A binder for this site has to cover greasy side chains without stranding the charged ones beside them. The target, a plasmid stabilization protein from Pseudomonadota, presents helices and a neighbouring strand on which leucines, isoleucines and aromatic rings lie among acids, amides and arginines.

The target sequence is: MNYEFLPEAEAEYLEAIRFYQDKQNRLGALLIDDFERAVNLIVQKPETWRMVHPAGVRRIGLSHFPYSVFYRNSAGRILITAFAHHRRRPGYWLSRV

The starting binder, a nanobody, is: QVQLVESGGGLVQPGGSLRLSCVASGFTFSNGAINWFRQAPGKEREFVAGVLSSSGLQYYADSVKGRFTVSRDDAKNTVYLQMNSLKPEDTGVYYCKRFDYTLNKFLWGQGTQVTVSS

The two are predicted to dock like this:
């Protein structure tokens, strides 16, 4: 099973990587690892995680960083709709649905 | 049977260039990121550059930005690291890394040695 980003979600992920790299290169690498583990969990069991919108958007939190991955499963393809810091306004990504 | 094999390392003078390749077998790059790391003697591995899945979005460590370029060729299951304006500080073993969904763990290549010396 494959996954893709919406452009806005990809930009959010890149910004997060840059933010932690500016602190320490090692933190950027750990964020990338944490994201890759979360995406693997999504790909293995896409229907397990909490649904947060009737259009089928679900959410999983990263284990070690204050971010959540929002996604939809469309015809066996995972589409990441947001990579959201926990301090972001709930539902800020709704225009992407 | 998923494998990552790096090649293209070597000895080069400061200011020189090298192009590293990471060839994947047993999977396609469309299902994840490929990241380059390096390790100098006596130091921990550090992130160098990466490319996201099918989008091709690239990201770089500050120490290499503007000098290194990562790219991918999905038809060849290959990721490249073009290294320009090399410095002695770039010396190390370069690894590519990807998550292996079959083994449920991160997969590393064997590494390729880059030495930048006068």
């Amino acid at each position: 099973m494959n996954y893709e980003f919406l452009p806005e979600a990809e930009a959010e992920y890149l910004e997060a990587i840059r933010f932690y790299q500016d602190k320490q290169n090692r933190l950027g690498a750990l964020l990338i690892d944490d994201f890759e583990r979360a995406v693997n969990l999504i790909v293995q069991k896409p229907e397990t995680w909490r649904m947060v919108h009737p259009a089928g958007v679900r959410r999983i939190g990263l284990s070690h960083f204050p971010y959540s991955v929002f996604y939809r499963n469309s015809a066996g393809r995972i589409l990441i709709t947001a990579f959201a810091h926990h301090r972001r306004r709930p539902g800020y990504w709704l225009s992407r649905v | 049977q998923v494998q990552l094999v790096e090649s293209g390392g070597g000895l080069v003078q400061p200011g020189g260039s090298l192009r590293l390749s990471c060839v994947a077998s047993g999977f396609t790059f469309s299902n994840g990121a490929i990241n380059w790391f390096r390790q100098a003697p006596g130091k921990e591995r550090e992130f160098v550059a990466g490319v996201l899945s099918s989008s091709g979005l690239q990201y770089y460590a500050d120490s290499v930005k503007g000098r290194f370029t990562v790219s991918r060729d999905d038809a060849k299951n290959t990721v490249y690291l073009q290294m320009n304006s090399l410095k002695p500080e770039d010396t190390g073993v370069y690894y590519c890394k990807r998550f292996d969904y079959t083994l449920n763990k991160f997969l590393w290549g064997q590494g390729t040695q880059v030495t930048v010396s006068s």

Numbering runs sequentially along each chain, not by an antibody scheme. All structures and binding effects here are computed, and none is measured. Each step makes one or more replacements in the binder and is compared with the running best, initially the starting design.

What does Asn31Leu do in CDR1, where the binder's asparagine rests against the target's Asn2?

Result: The variant is a poorer predicted binder, and no reliable pose emerges. Leucine is similar in size but lacks the amide, which may suit this polar neighbour better.

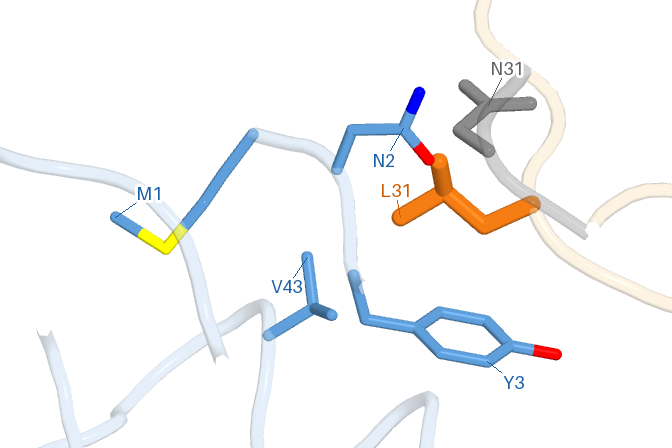
Asn31Leu near the target's Met1, Asn2, Tyr3 and Val43, with the old side chain gray, the new one orange and target residues blue. The close-ups each come from a single predicted structure, whose polar contacts are dashed; a bond that most other predictions lack is treated as absent in the text.

How does Gly32Pro/Ala33Met fare, given that these CDR1 residues only graze the target's Tyr3 and Glu36, respectively?

Result: The pair makes a poorer predicted binder with an uncertain placement. Proline restricts the backbone and methionine adds bulk, and either could disturb the loop.

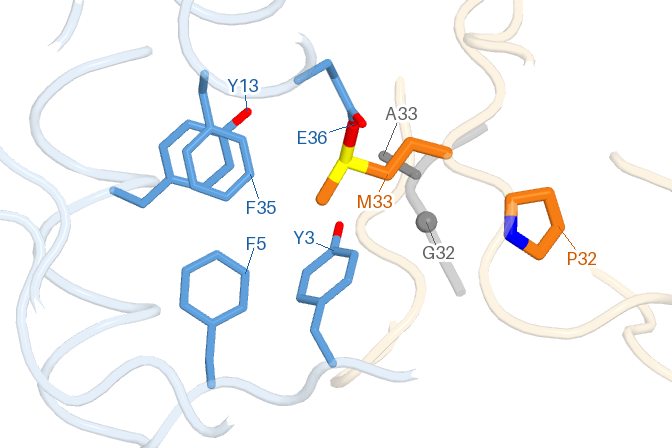
Gly32Pro/Ala33Met beside the target's Tyr3, Phe5, Tyr13 and Glu36.

What about Asn31Asp, which turns the amide lying against the target's Asn2 into an acid?

Result: This too is a poorer predicted binder, without a dependable pose. The shape is nearly preserved, so the added charge or the lost hydrogen-bond donor is the likely cause.

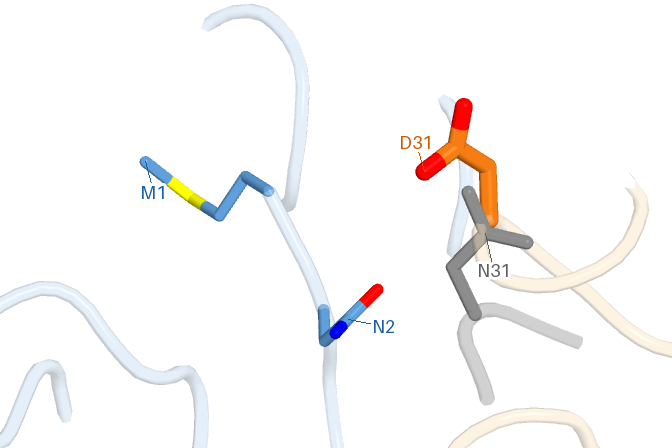
Asn31Asp next to the target's Met1 and Asn2.

What follows from Gly32Phe/Tyr101Phe, where the glycine brushes the target's Tyr3 and the CDR3 tyrosine leans on its Asn40?

Result: A poorer predicted binder comes out, with no settled arrangement. One loop gains a ring while the other loses a hydroxyl, and their effects cannot be separated.

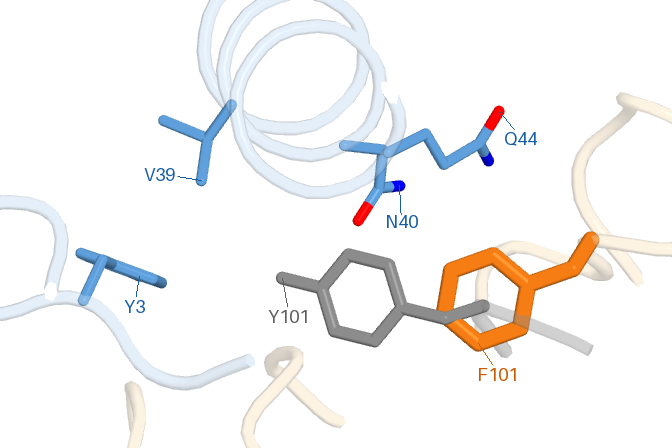
Tyr101Phe with the target's Tyr3, Val39, Asn40 and Gln44.

How does the binder take Gly32Glu/Phe106Trp, altering the glycine near the target's Tyr3 and the CDR3 ring that lies on its Asp33 and Arg37?

Result: It becomes a poorer predicted binder and cannot be placed with confidence. The new charge, the larger ring or both may be responsible.

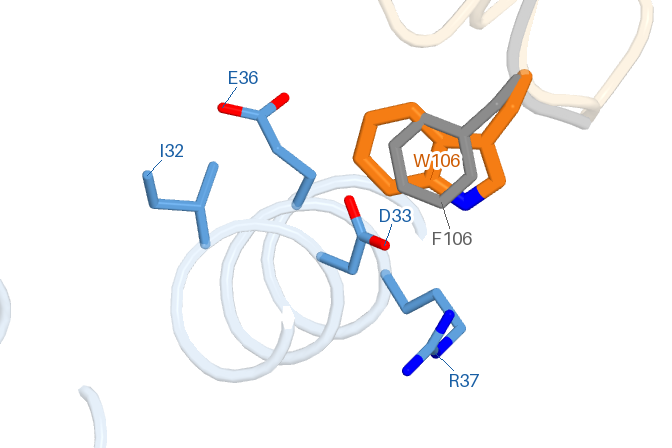
Phe106Trp, laid onto the earlier design's pose, with the target's Ile32, Asp33, Glu36 and Arg37.

What happens with Phe106Tyr, which adds just a hydroxyl to the ring against the target's Asp33 and Arg37?

Result: The design is a poorer predicted binder, and its pose is unreliable. A hydroxyl might seem welcome among charges, and the contacts do not explain the loss.

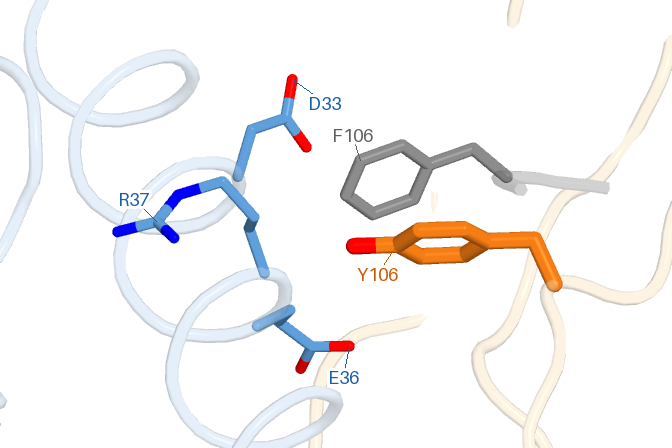
Phe106Tyr beside the target's Asp33, Glu36 and Arg37.

Where does Asn31Ile/Gly32Val lead, putting branched side chains at the positions touching the target's Asn2 and, faintly, Tyr3?

Result: It leads to a poorer predicted binder with no trustworthy pose. Adjacent beta-branched residues may constrain CDR1 awkwardly. The starting design remains the running best.

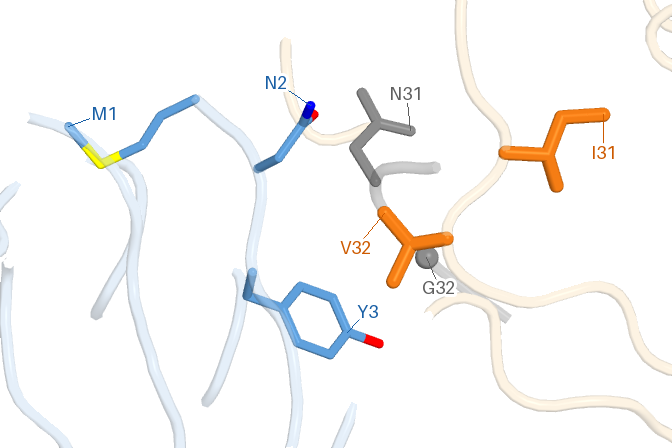
Asn31Ile/Gly32Val, laid onto the earlier design's pose, near the target's Met1, Asn2 and Tyr3.

What comes of Leu57Phe/Tyr101Ser, when the CDR2 leucine contacts the target's Glu10 and Leu14 and the tyrosine contacts its Asn40?

Result: This is a better predicted binder, and both replacements enter the running best. Phe57 spreads over the target's Leu14, Ile17 and Arg18, while Ser101 makes a backbone hydrogen bond with its Gln44. Elsewhere, the binder's Tyr60 gains a backbone hydrogen bond with the target's Gln21, Ala61 meets its Asn25, and Phe99 meets its Glu36. The ring may cover the hydrophobic patch more fully and the serine may let CDR3 settle, but neither is tested alone.

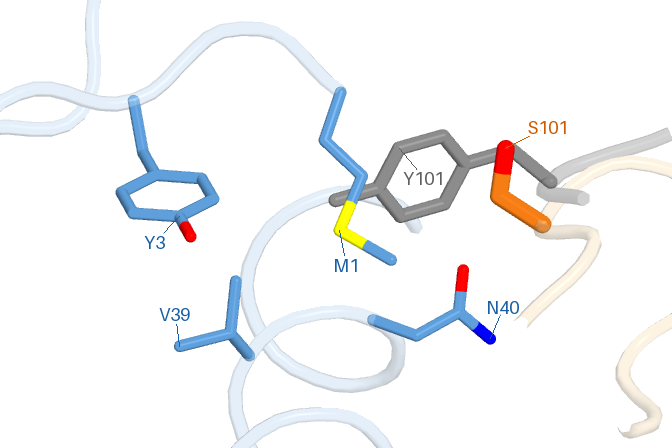
Tyr101Ser with the target's Met1, Tyr3, Val39 and Asn40.

What does Gly32Glu do by itself, now that the glycine lightly touches the target's Tyr3 and Glu36?

Result: It gives a far poorer predicted binder, lacking a credible pose. Repulsion between the new carboxylate and the target's Glu36 is a plausible reason.

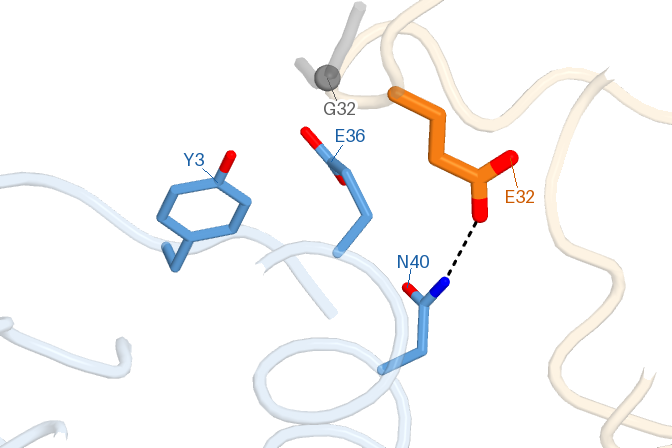
Gly32Glu near the target's Tyr3, Glu36 and Asn40.

How about Ala33Val/Tyr59Arg, where the alanine has a backbone hydrogen bond with the target's Glu36 and the CDR2 tyrosine sits against its Ile32?

Result: The combination is a far poorer predicted binder, and its position is left unresolved. Valine could crowd the backbone bond, or arginine could be a bad partner for a greasy isoleucine.

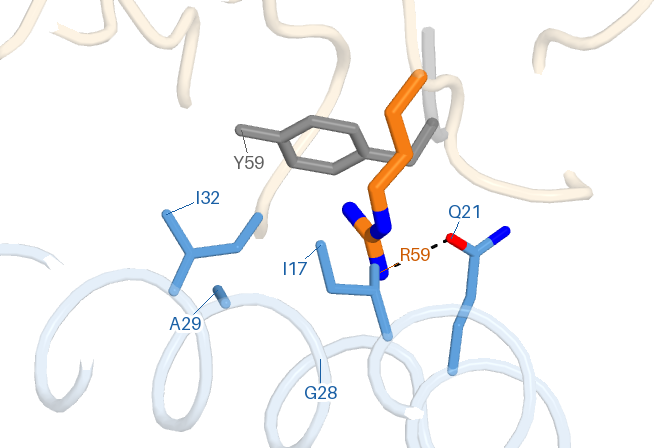
Tyr59Arg with the target's Ile17, Gln21, Ala29 and Ile32.

What is the effect of Leu52Asp, at a CDR2 position nestled against the target's Tyr13 and Ile32?

Result: No convincing pose is found for this far poorer predicted binder. Aspartate would probably have to shed water in a hydrophobic setting with no partner to repay the cost.

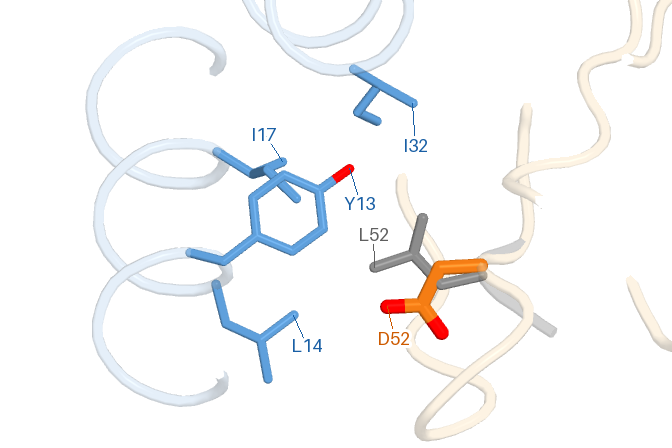
Leu52Asp, laid onto the earlier design's pose, among the target's Tyr13, Leu14, Ile17 and Ile32.

What if Phe106Glu puts an acid where the ring covers the target's Asp33 and Arg37?

Result: The variant is a poorer predicted binder. Glu106 ends up near the like charge of the target's Asp33, and the pose moves. The binder's Phe37, Phe47 and Leu52 pick up the target's Ala29, Ile32 and Phe5, respectively, while Phe47 leaves its Ala29, Phe57 its Arg18 and Tyr59 its Ile32. Repulsion probably contributes, though the tyrosine result suggests that the fit of the plain ring also matters.

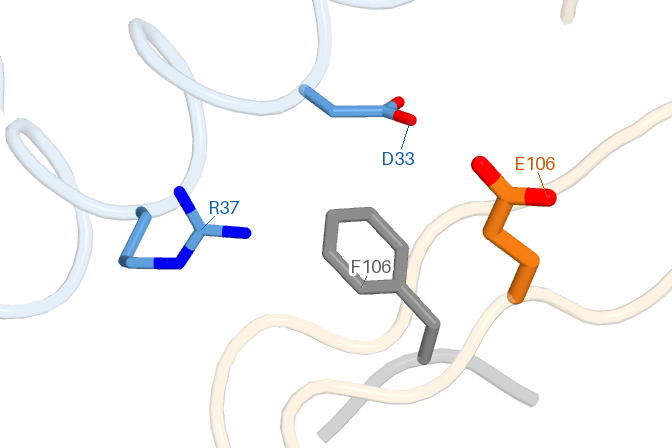
Phe106Glu facing the target's Asp33 and Arg37.

How does Phe99Leu play out in CDR3, where the ring presses on the target's Glu36 and Asn40?

Result: A better predicted binder emerges and becomes the running best. Leu99 keeps both contacts, the binder's Ser101 gains a backbone hydrogen bond with the target's Asn40, and its Asn104 settles against that same residue. The smaller side chain may let the loop approach the helix more closely.

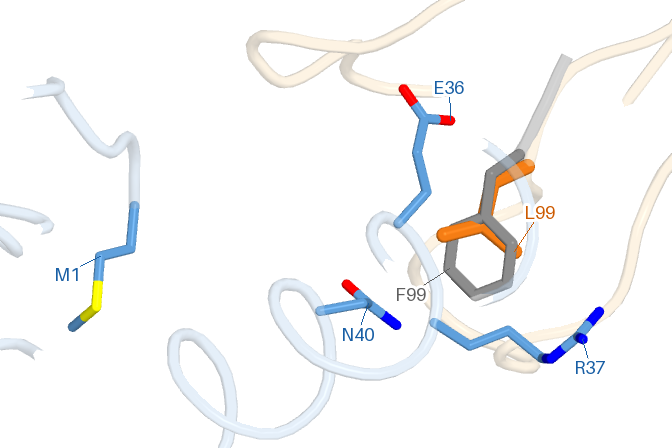
Phe99Leu with the target's Met1, Glu36, Arg37 and Asn40.

What does Lys97Asp do at the base of CDR3, where the lysine forms a salt bridge with the target's Asp33?

Result: The design is a far poorer predicted binder, with no dependable placement. An attractive pair is exchanged for two acids, which likely explains the drop.

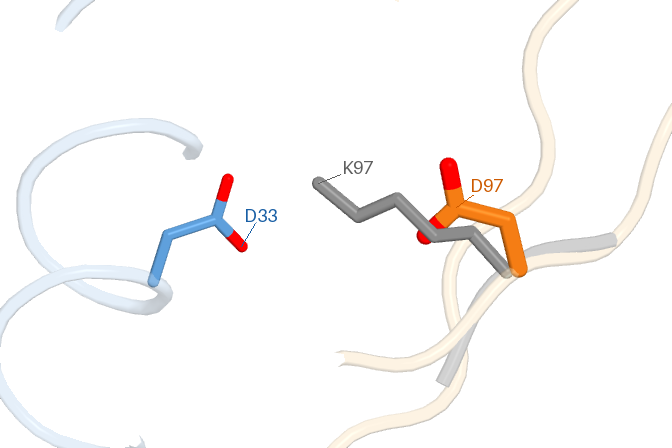
Lys97Asp, laid onto the earlier design's pose, opposite the target's Asp33.

And what of Gly32Tyr, at the glycine that skims the target's Tyr3 and Glu36?

Result: It is a better predicted binder and is carried forward. Tyr32 lies against the target's Glu36 and Asn40 and hydrogen-bonds to the latter, while the binder's Asp62 gains a backbone hydrogen bond with the target's Asn25. A neutral ring with a polar tip seems to suit this spot. The earlier phenylalanine came with another replacement and a different CDR3, so it does not isolate the hydroxyl's role.

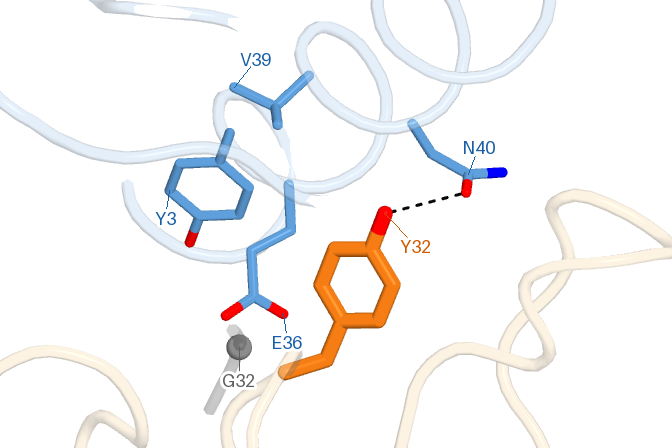
Gly32Tyr beside the target's Tyr3, Glu36, Val39 and Asn40.

What happens in CDR2 with Leu52Ala/Ser55Arg, when the leucine contacts the target's Ile32 and the serine just reaches its Glu10 and Leu14?

Result: Together they yield a far poorer predicted binder. Arg55 forms a salt bridge with the target's Glu10, but Ala52 holds no lasting contact, the binder shifts, and its Phe57 leaves the target's Arg18. Lost hydrophobic contact would fit the Leu52Asp result, although the arginine may share the blame.

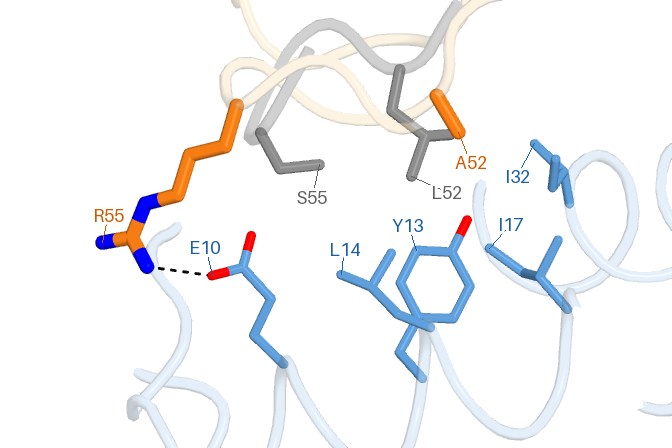
Leu52Ala/Ser55Arg with the target's Glu10, Tyr13, Leu14, Ile17 and Ile32.

What follows from Asn35Ala, trimming a CDR1 side chain that only brushes the target's Asp33?

Result: The outcome is a far poorer predicted binder whose pose is in doubt. So faint a contact does not explain this. The amide may support the neighbouring loops or polar interactions.

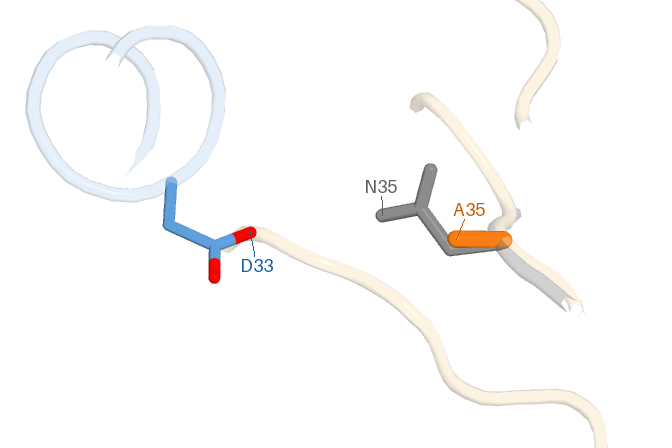
Asn35Ala, laid onto the earlier design's pose, near the target's Asp33.

How does Asn31Gly/Ser53Pro fare, with the asparagine now only grazing the target's Asn2 and Tyr3 and the CDR2 serine making no consistent contact?

Result: The pair is a better predicted binder and is kept. Pro53 rests on the target's Tyr3, which Gly31 still touches lightly, and the binder's Asn104 gains contact with the target's Arg37. Tyr32, however, loses its contacts with the target's Glu36 and Asn40, including the hydrogen bond. Proline stacks well against aromatic rings and glycine may give CDR1 freedom to adjust, but the credit cannot be divided.

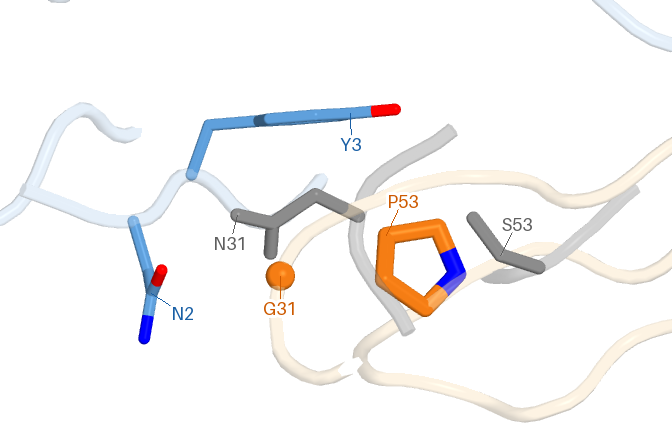
Asn31Gly/Ser53Pro next to the target's Asn2 and Tyr3.

That design is the overall best. It carries Asn31Gly, Gly32Tyr, Ser53Pro, Leu57Phe, Phe99Leu and Tyr101Ser, has a confidently modelled interface, and is a far better predicted binder than the start.

Its sequence is: QVQLVESGGGLVQPGGSLRLSCVASGFTFSGYAINWFRQAPGKEREFVAGVLPSSGFQYYADSVKGRFTVSRDDAKNTVYLQMNSLKPEDTGVYYCKRLDSTLNKFLWGQGTQVTVSS

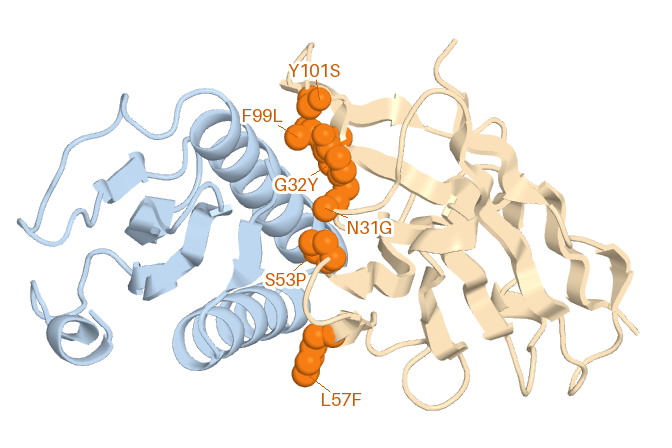
The whole final complex, with the target pale blue, the binder pale orange and the side chains that differ from the start as orange spheres.

The predictions favor hydrophobic cover for the target's Leu14, Ala29 and Ile32, supplied by the binder's Phe57, Tyr59, Phe37 and Phe47, with Leu52 retained alongside and Pro53 on the target's Tyr3. Around this they favor matched polar partners: the binder's Lys97 for the target's Asp33, Asn35 for its Glu36, Ser55 for its Glu10, and a backbone hydrogen bond from Phe47 to its Asn25. At the target's Asn40 they favor the modest side chains of the binder's Leu99, Ser101 and Asn104, while Phe106 stays a plain ring across the target's Asp33, Glu36 and Arg37. Tyrosine is favored at binder position 32, though its direct contacts do not persist.

They disfavor acids at binder positions 31, 32, 52, 97 and 106, leucine at 31, tyrosine at 106 and alanine at 35. They also caution against giving up hydrophobic contact while adding a salt bridge.